# A helical minibinder against RNA polymerase subunit sigma-24

The target is RNA polymerase subunit sigma-24 from Paenibacillaceae, or possibly one domain of it. The site is mostly helical, with hydrophobic side chains lying among positively charged arginines and lysines.

Target sequence: MRSSLDEVYRQYIGELQRYLYFLCRNHHTAEDLVQETFYRAYLYLESYSDEKVKAWLFRVAHNVFIDRLRKEGRVDLYEAEYFERAADKETPETLWFGHELSLKVKRILEALPLAQRQAWLLYEVHGFTYAEGAGILDISLASYKIALFRARHKLREKLQEGGSCSHDRGF

The binder has 85 residues and meets this site with two helices and its C-terminal end.

Starting binder sequence: SLQYLLNMLETNIERDSEIIEKLERVFAEAAAATAAAGGSPSGVSASKRRRIRREIKELEDQPLAIEKATAGEAARNRAFLQRLL

Predicted complex (target, then binder):
Amino acid sequence: MRSSLDEVYRQYIGELQRYLYFLCRNHHTAEDLVQETFYRAYLYLESYSDEKVKAWLFRVAHNVFIDRLRKEGRVDLYEAEYFERAADKETPETLWFGHELSLKVKRILEALPLAQRQAWLLYEVHGFTYAEGAGILDISLASYKIALFRARHKLREKLQEGGSCSHDRGF
Amino acid sequence: SLQYLLNMLETNIERDSEIIEKLERVFAEAAAATAAAGGSPSGVSASKRRRIRREIKELEDQPLAIEKATAGEAARNRAFLQRLL
Repeated sequence: MRSSLDEVYRQYIGELQRYLYFLCRNHHTAEDLVQETFYRAYLYLESYSDEKVKAWLFRVAHNVFIDRLRKEGRVDLYEAEYFERAADKETPETLWFGHELSLKVKRILEALPLAQRQAWLLYEVHGFTYAEGAGILDISLASYKIALFRARHKLREKLQEGGSCSHDRGF
Repeated sequence: SLQYLLNMLETNIERDSEIIEKLERVFAEAAAATAAAGGSPSGVSASKRRRIRREIKELEDQPLAIEKATAGEAARNRAFLQRLL
């Protein structure tokens, strides 16, 4: 198991860092959560389940992330509507330069409710099935599919707005 | 490109909208039934709870068109998004 976990580390650390970065938006916090994830994975080596190892690792990471939110008294940030409303009220596009689409997509993802952001990332970027993504997030398959659909709608909506914003000259 | 991303999003939305709209209607029916029963799901009749659960199960078991048809398309979209992000 320990040598097997070293192999898992090498194979998945990049994807894990990317995923946690999009949840935390703080490089140091994401690094801390990656380290905690592998620490817990090491501690649980005999309890490794029938799940595929990648999905199992991401489920550990999800639990680490949720525990961090509880410790910081920030579990209400998991509320979909609160995040979306706050981000929509602050929309200056003053720094749009260079990788314009990349930056715009990242801003839109940051504005999504966490469940919608997670569902979209797990499926579209990290290649989990809908069933695997629902299992990682510990929600029903129906709820996962709805969250993913809503994320796609929001992304399309915000990407189409870009040409008509009153702050067209900004990044 | 932006057009590739918009086409990807539009295609996925169009493919899945009927199933998701049905799921959302069933969830709304469940919420309304709970509200009519005083806010407790246990106040909803057993037969109604069973019908709602069955309907959700049937809908969530239908593969979305993108799940079923799209291994190559999903891989291309994933590669695009990984490069973008």

All structures and binding changes here come from computer prediction, with nothing measured at the bench. Each variant mutates the running best, initially the starting binder, and is compared with it.

## The helices and the target's basic residues

Changing binder Glu10 to Gln leaves predicted affinity about the same. In helix 1, the glutamate forms a salt bridge with target Arg156, and glutamine replaces it with a hydrogen bond. A neutral polar partner seems sufficient, but the starting binder remains the running best.

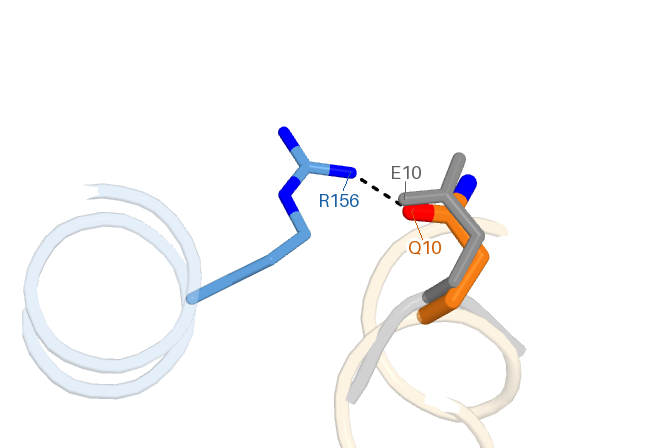
Glu10 to Gln beside target Arg156, with the old side chain in gray, the new one in orange and target residues in blue. Each close-up shows one of several predicted models, with close polar atoms joined by dashes; the text follows the consensus of the predictions, so the two can differ.

Ala65 to Glu, in helix 2, makes no appreciable difference to predicted binding. Neither side chain keeps up a contact with the target, so the added charge has no evident partner there. The mutation is not kept.

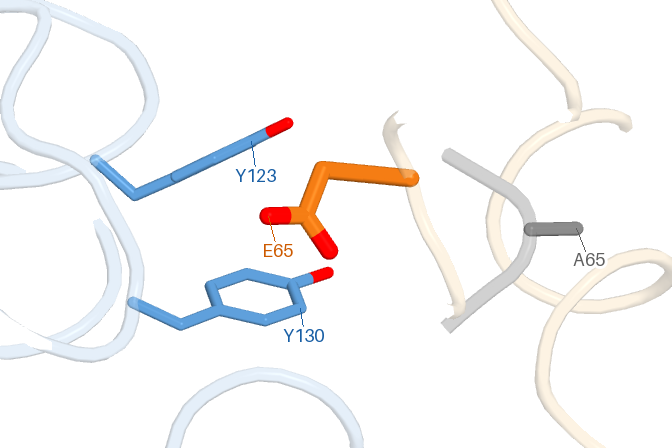
Ala65 to Glu, shown with target Tyr123 and Tyr130.

Combining Glu10 to Lys, Ile20 to Val and Glu67 to Arg also leaves predicted affinity level. Lys10 rests against target Arg156 without a salt bridge, and Val20 touches target Ile146 and Phe149 but no longer Lys145. Arg67 gives up the glutamate's packing against target Tyr130 and its salt bridge to Lys145. These bridges may be dispensable, or one mutation may offset another. None is adopted from this variant.

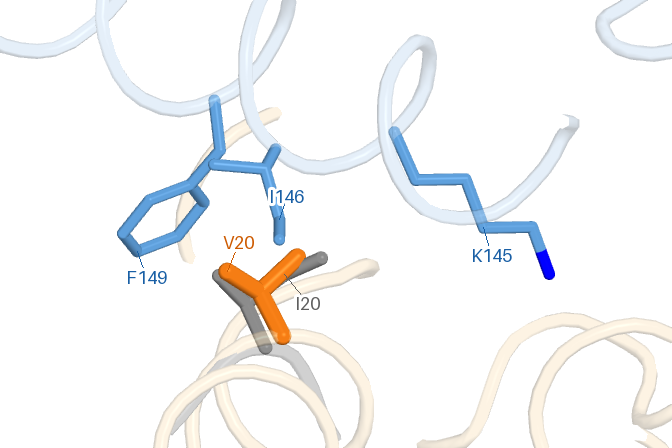
Ile20 to Val beside target Lys145, Ile146 and Phe149.

With Ile20 to Val, Glu58 to Ser and Arg76 to Lys, predicted affinity rises. The shorter valine in helix 1 again leaves target Lys145 while staying on the hydrophobic Ile146 and Phe149. Positions 58 and 76, in helix 2, have no lasting target contact before or after. The contacts do not explain the gain, and no mutation can be credited alone. All three enter the running best.

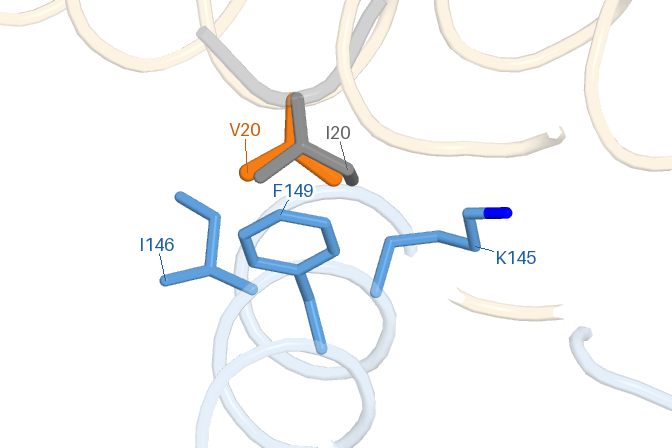
Ile20 to Val, with target Lys145, Ile146 and Phe149 nearby.

On this new background, Glu10 to Gln again leaves predicted binding essentially unchanged. The salt bridge to target Arg156 becomes a hydrogen bond, as before, and Glu10 stays.

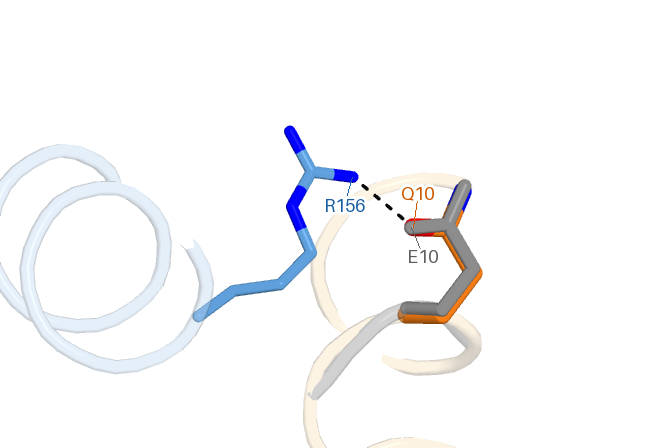
Glu10 to Gln next to target Arg156.

Glu73 to Ala, in helix 2, brings neither a predicted gain nor a loss. Neither residue steadily touches the target. Elsewhere, binder Arg15 comes near the like-charged target Arg152, with no apparent net cost. Glu73 is retained.

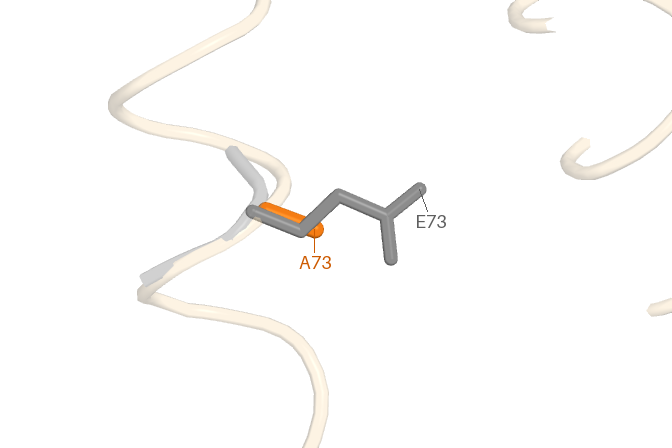
Glu73 to Ala, with no target residue close enough to draw.

Predicted affinity also holds steady for Asp16 to Tyr, in helix 1. Aspartate forms salt bridges with target Lys145 and Arg152 and a hydrogen bond with Tyr130. Tyrosine keeps a hydrogen bond to target Tyr130 and lies against both it and Lys145, so packing may compensate for the lost charge pairs. Asp16 remains.

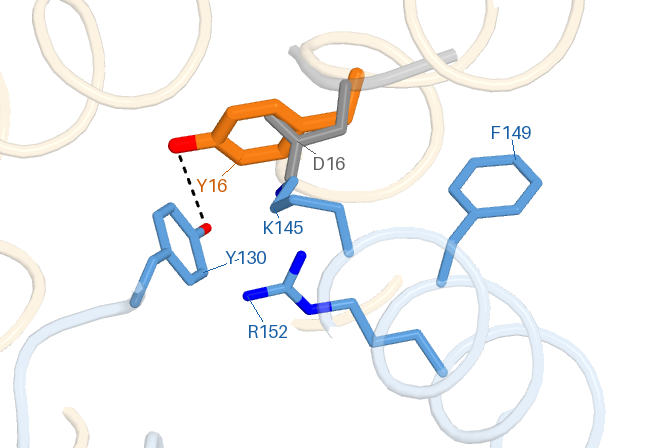
Asp16 to Tyr among target Tyr130, Lys145, Phe149 and Arg152.

Together, Glu10 to Trp, Asp16 to Tyr and Glu60 to Ala cause a large predicted loss. Trp10 trades the salt bridge for packing against target Arg156 and Gln160, while Tyr16 now finds no stable partner. In helix 2, Ala60 loses the glutamate's contact with target Leu141 and its hydrogen bond to the Ala142 backbone, although its own backbone bonds to target Lys145. Since Tyr16 alone is tolerated, the other mutations or the combination probably cause the loss. The variant is discarded.

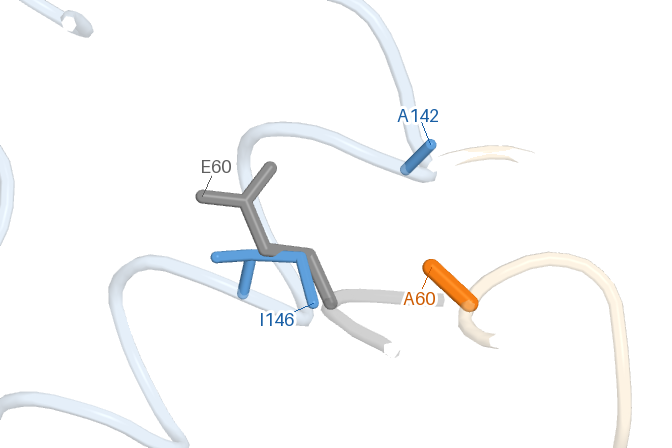
Glu60 to Ala near target Ala142 and Ile146, with the old binder superimposed on the new pose.

## The helix ends and the C-terminus

Val26 to Ile, in helix 1, is predicted to improve binding. Neither side chain holds a target contact, and elsewhere binder Leu81 stops touching target Val125, so the contacts offer no explanation. Isoleucine generally suits helices better than valine and might steady the binder. Ile26 joins the running best.

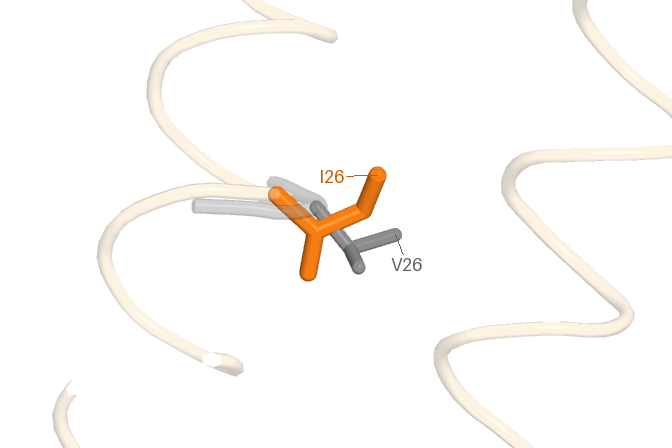
Val26 to Ile, with no target residue near enough to show.

For Leu85 to Arg, at the C-terminus, predicted affinity falls sharply. Leucine nestles against target Val105, Lys106 and Trp120. Arginine leaves them, touching target Phe97 and bringing its positive charge close to Arg18. Binder Gln82 also loses its hydrogen bond to the backbone of target Val125. Lost hydrophobic packing and charge repulsion are plausible causes, and Leu85 stays.

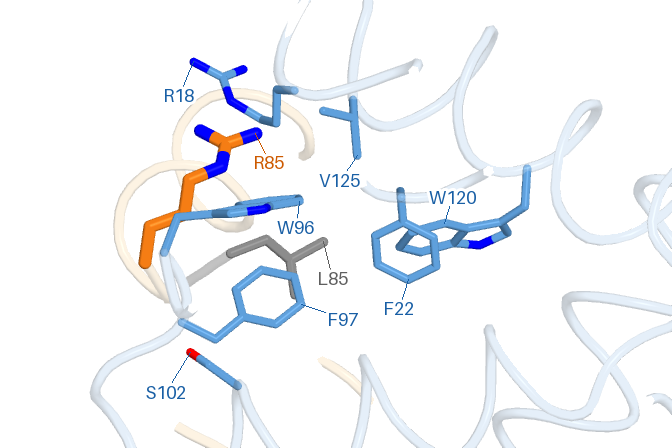
Leu85 to Arg among target residues including Arg18, Phe97 and Trp120.

Leu2 to Val, Leu23 to Ser and Glu67 to Asp together make predicted binding much weaker. Position 2 shifts from target Leu159 to Leu101. Where Leu23 packs against target Ala142 and Ile146, the small polar serine only grazes Ile146 and Phe149. Asp67, one carbon shorter than glutamate, loses contact with target Tyr123, Thr129 and Tyr130, including a hydrogen bond to the Tyr130 backbone. The earlier Arg67 variant loses that position's contacts without a net penalty, which casts suspicion on Ser23, but nothing isolates it. All three are dropped.

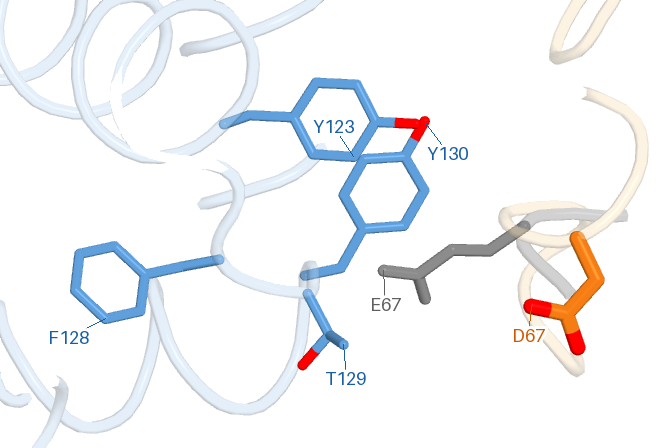
Glu67 to Asp beside target Tyr123, Phe128, Thr129 and Tyr130.

Leu2 to Lys, near the start of helix 1, leaves predicted affinity much as it is. Leucine leans on target Leu159, whereas lysine hydrogen-bonds to that residue's backbone and lies along target Leu101. Its long hydrocarbon stem may stand in for leucine. The running best keeps Leu2.

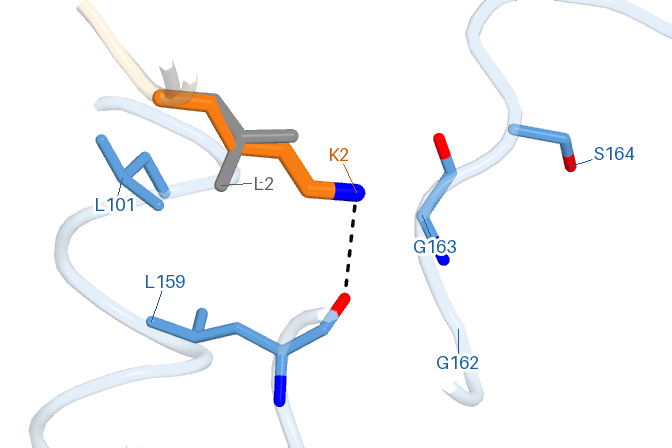
Leu2 to Lys near target Leu101, Leu159 and Gly162 through Ser164.

A variant with Val20 to Ala, Glu60 to Tyr and Leu85 to Ala has far lower predicted affinity. The binder cannot be placed reliably, so its new contacts are unknown. The original residues touch three target patches: Ile146 and Phe149; Leu141 and Ala142; and Val105, Lys106 and Trp120. Disturbing all three may remove too much support, and the variant is set aside.

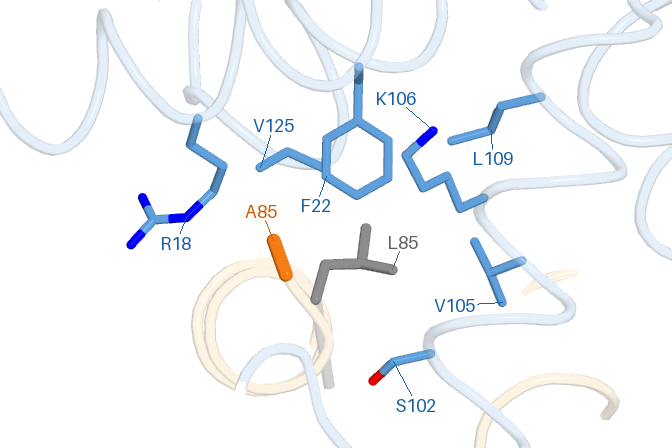
Leu85 to Ala, shown with target residues including Val105, Lys106 and Leu109.

## The face around target Arg152

With Leu9 to Ile, in helix 1, predicted binding is weaker. Leucine reaches target Arg152, Leu155 and Arg156, but isoleucine touches only the arginines. Binder Leu64 also loses contact with target Leu141. The isomers are equal in size, so shape probably matters: branching nearer the backbone seems to put target Leu155 out of reach. Leu9 is retained.

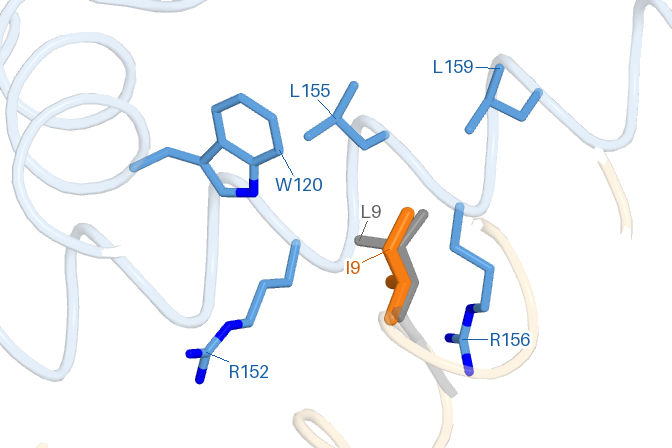
Leu9 to Ile among target Trp120, Arg152, Leu155, Arg156 and Leu159.

Asp16 to Gln, Glu24 to Asp and Leu81 to Val jointly give a predicted loss. Gln16 exchanges salt bridges to target Lys145 and Arg152 for hydrogen bonds to Tyr130 and Arg152. Asp24 preserves the salt bridge to target Arg150 but no longer touches Ile146. In helix 2, Val81 keeps target Trp120 and loses Glu124. Reduced charge pairing and shorter reach could both contribute, and none of these mutations is kept.

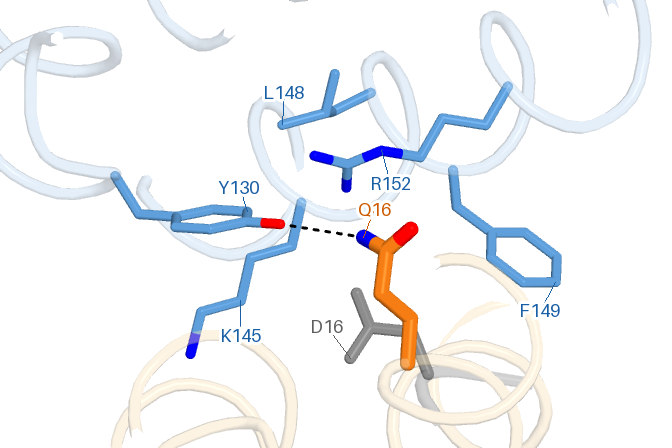
Asp16 to Gln among target Tyr130, Lys145, Leu148, Phe149 and Arg152.

## Helix 2 beside target Ala142 and Lys145

Glu60 to Leu is predicted to impair binding severely. Leucine still packs against target Leu141 and Ala142 and adds contacts with Lys145, which binder Pro63 stops touching. However, its side chain cannot hydrogen-bond to the backbone of target Ala142. That bond probably matters more than extra packing, a reading consistent with the large predicted losses in the Ala60 and Tyr60 combinations. Glu60 stays.

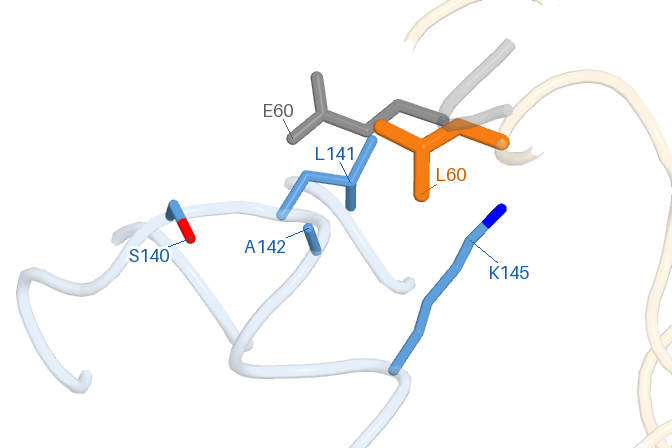
Glu60 to Leu beside target Ser140, Leu141, Ala142 and Lys145.

After Pro63 to Leu, predicted affinity is higher. Proline touches target Tyr130 and Lys145, and leucine only Lys145, so added contacts do not account for the gain. Proline lacks the backbone NH used in helical hydrogen bonding, and replacing it may let helix 2 form more regularly. Leu63 is carried forward.

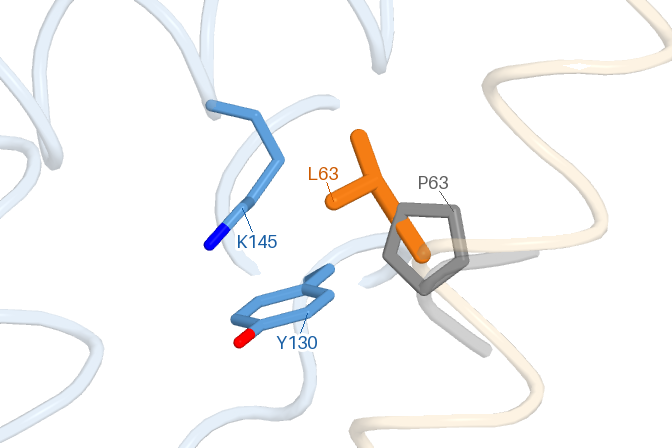
Pro63 to Leu beside target Tyr130 and Lys145.

## The whole interface

The best design carries Ile20 to Val, Val26 to Ile, Glu58 to Ser, Pro63 to Leu and Arg76 to Lys. Its predicted binding is much stronger than the starting binder's, and its interface is modelled with confidence.

Final binder sequence: SLQYLLNMLETNIERDSEIVEKLERIFAEAAAATAAAGGSPSGVSASKRRRIRREIKSLEDQLLAIEKATAGEAAKNRAFLQRLL

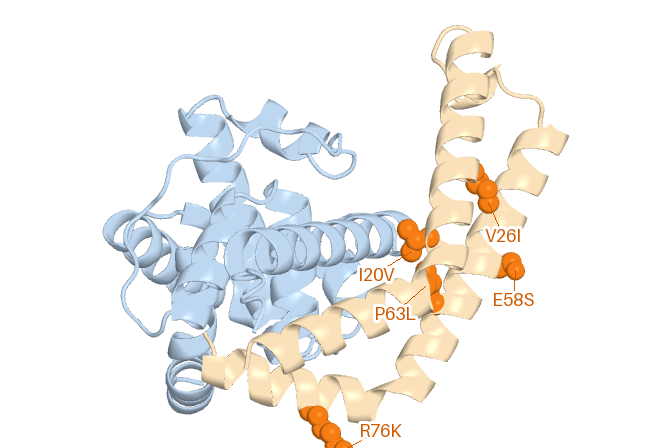
The final complex, with the target in pale blue, the binder in pale orange and side chains that differ from the start as orange spheres.

The predictions favor a hydrophobic stripe on binder helix 1: Leu9 reaching target Leu155, with Ile13, Val20, Leu23 and Phe27 covering target Phe149, Ile146 and Ala142. Acidic binder residues 10, 16 and 24 pair with the surrounding positive charges, although Gln10 and Tyr16 are each tolerated. Helix-friendly Ile26 and Leu63 are favored without reaching new target partners.

The strongest predicted preferences are for Glu60, which hydrogen-bonds to the target backbone, and hydrophobic Leu85, which sits against target Val105 and Trp120. The predictions argue against leucine at binder position 60, arginine at 85, isoleucine at 9, proline at 63, and shortening several interface side chains at once.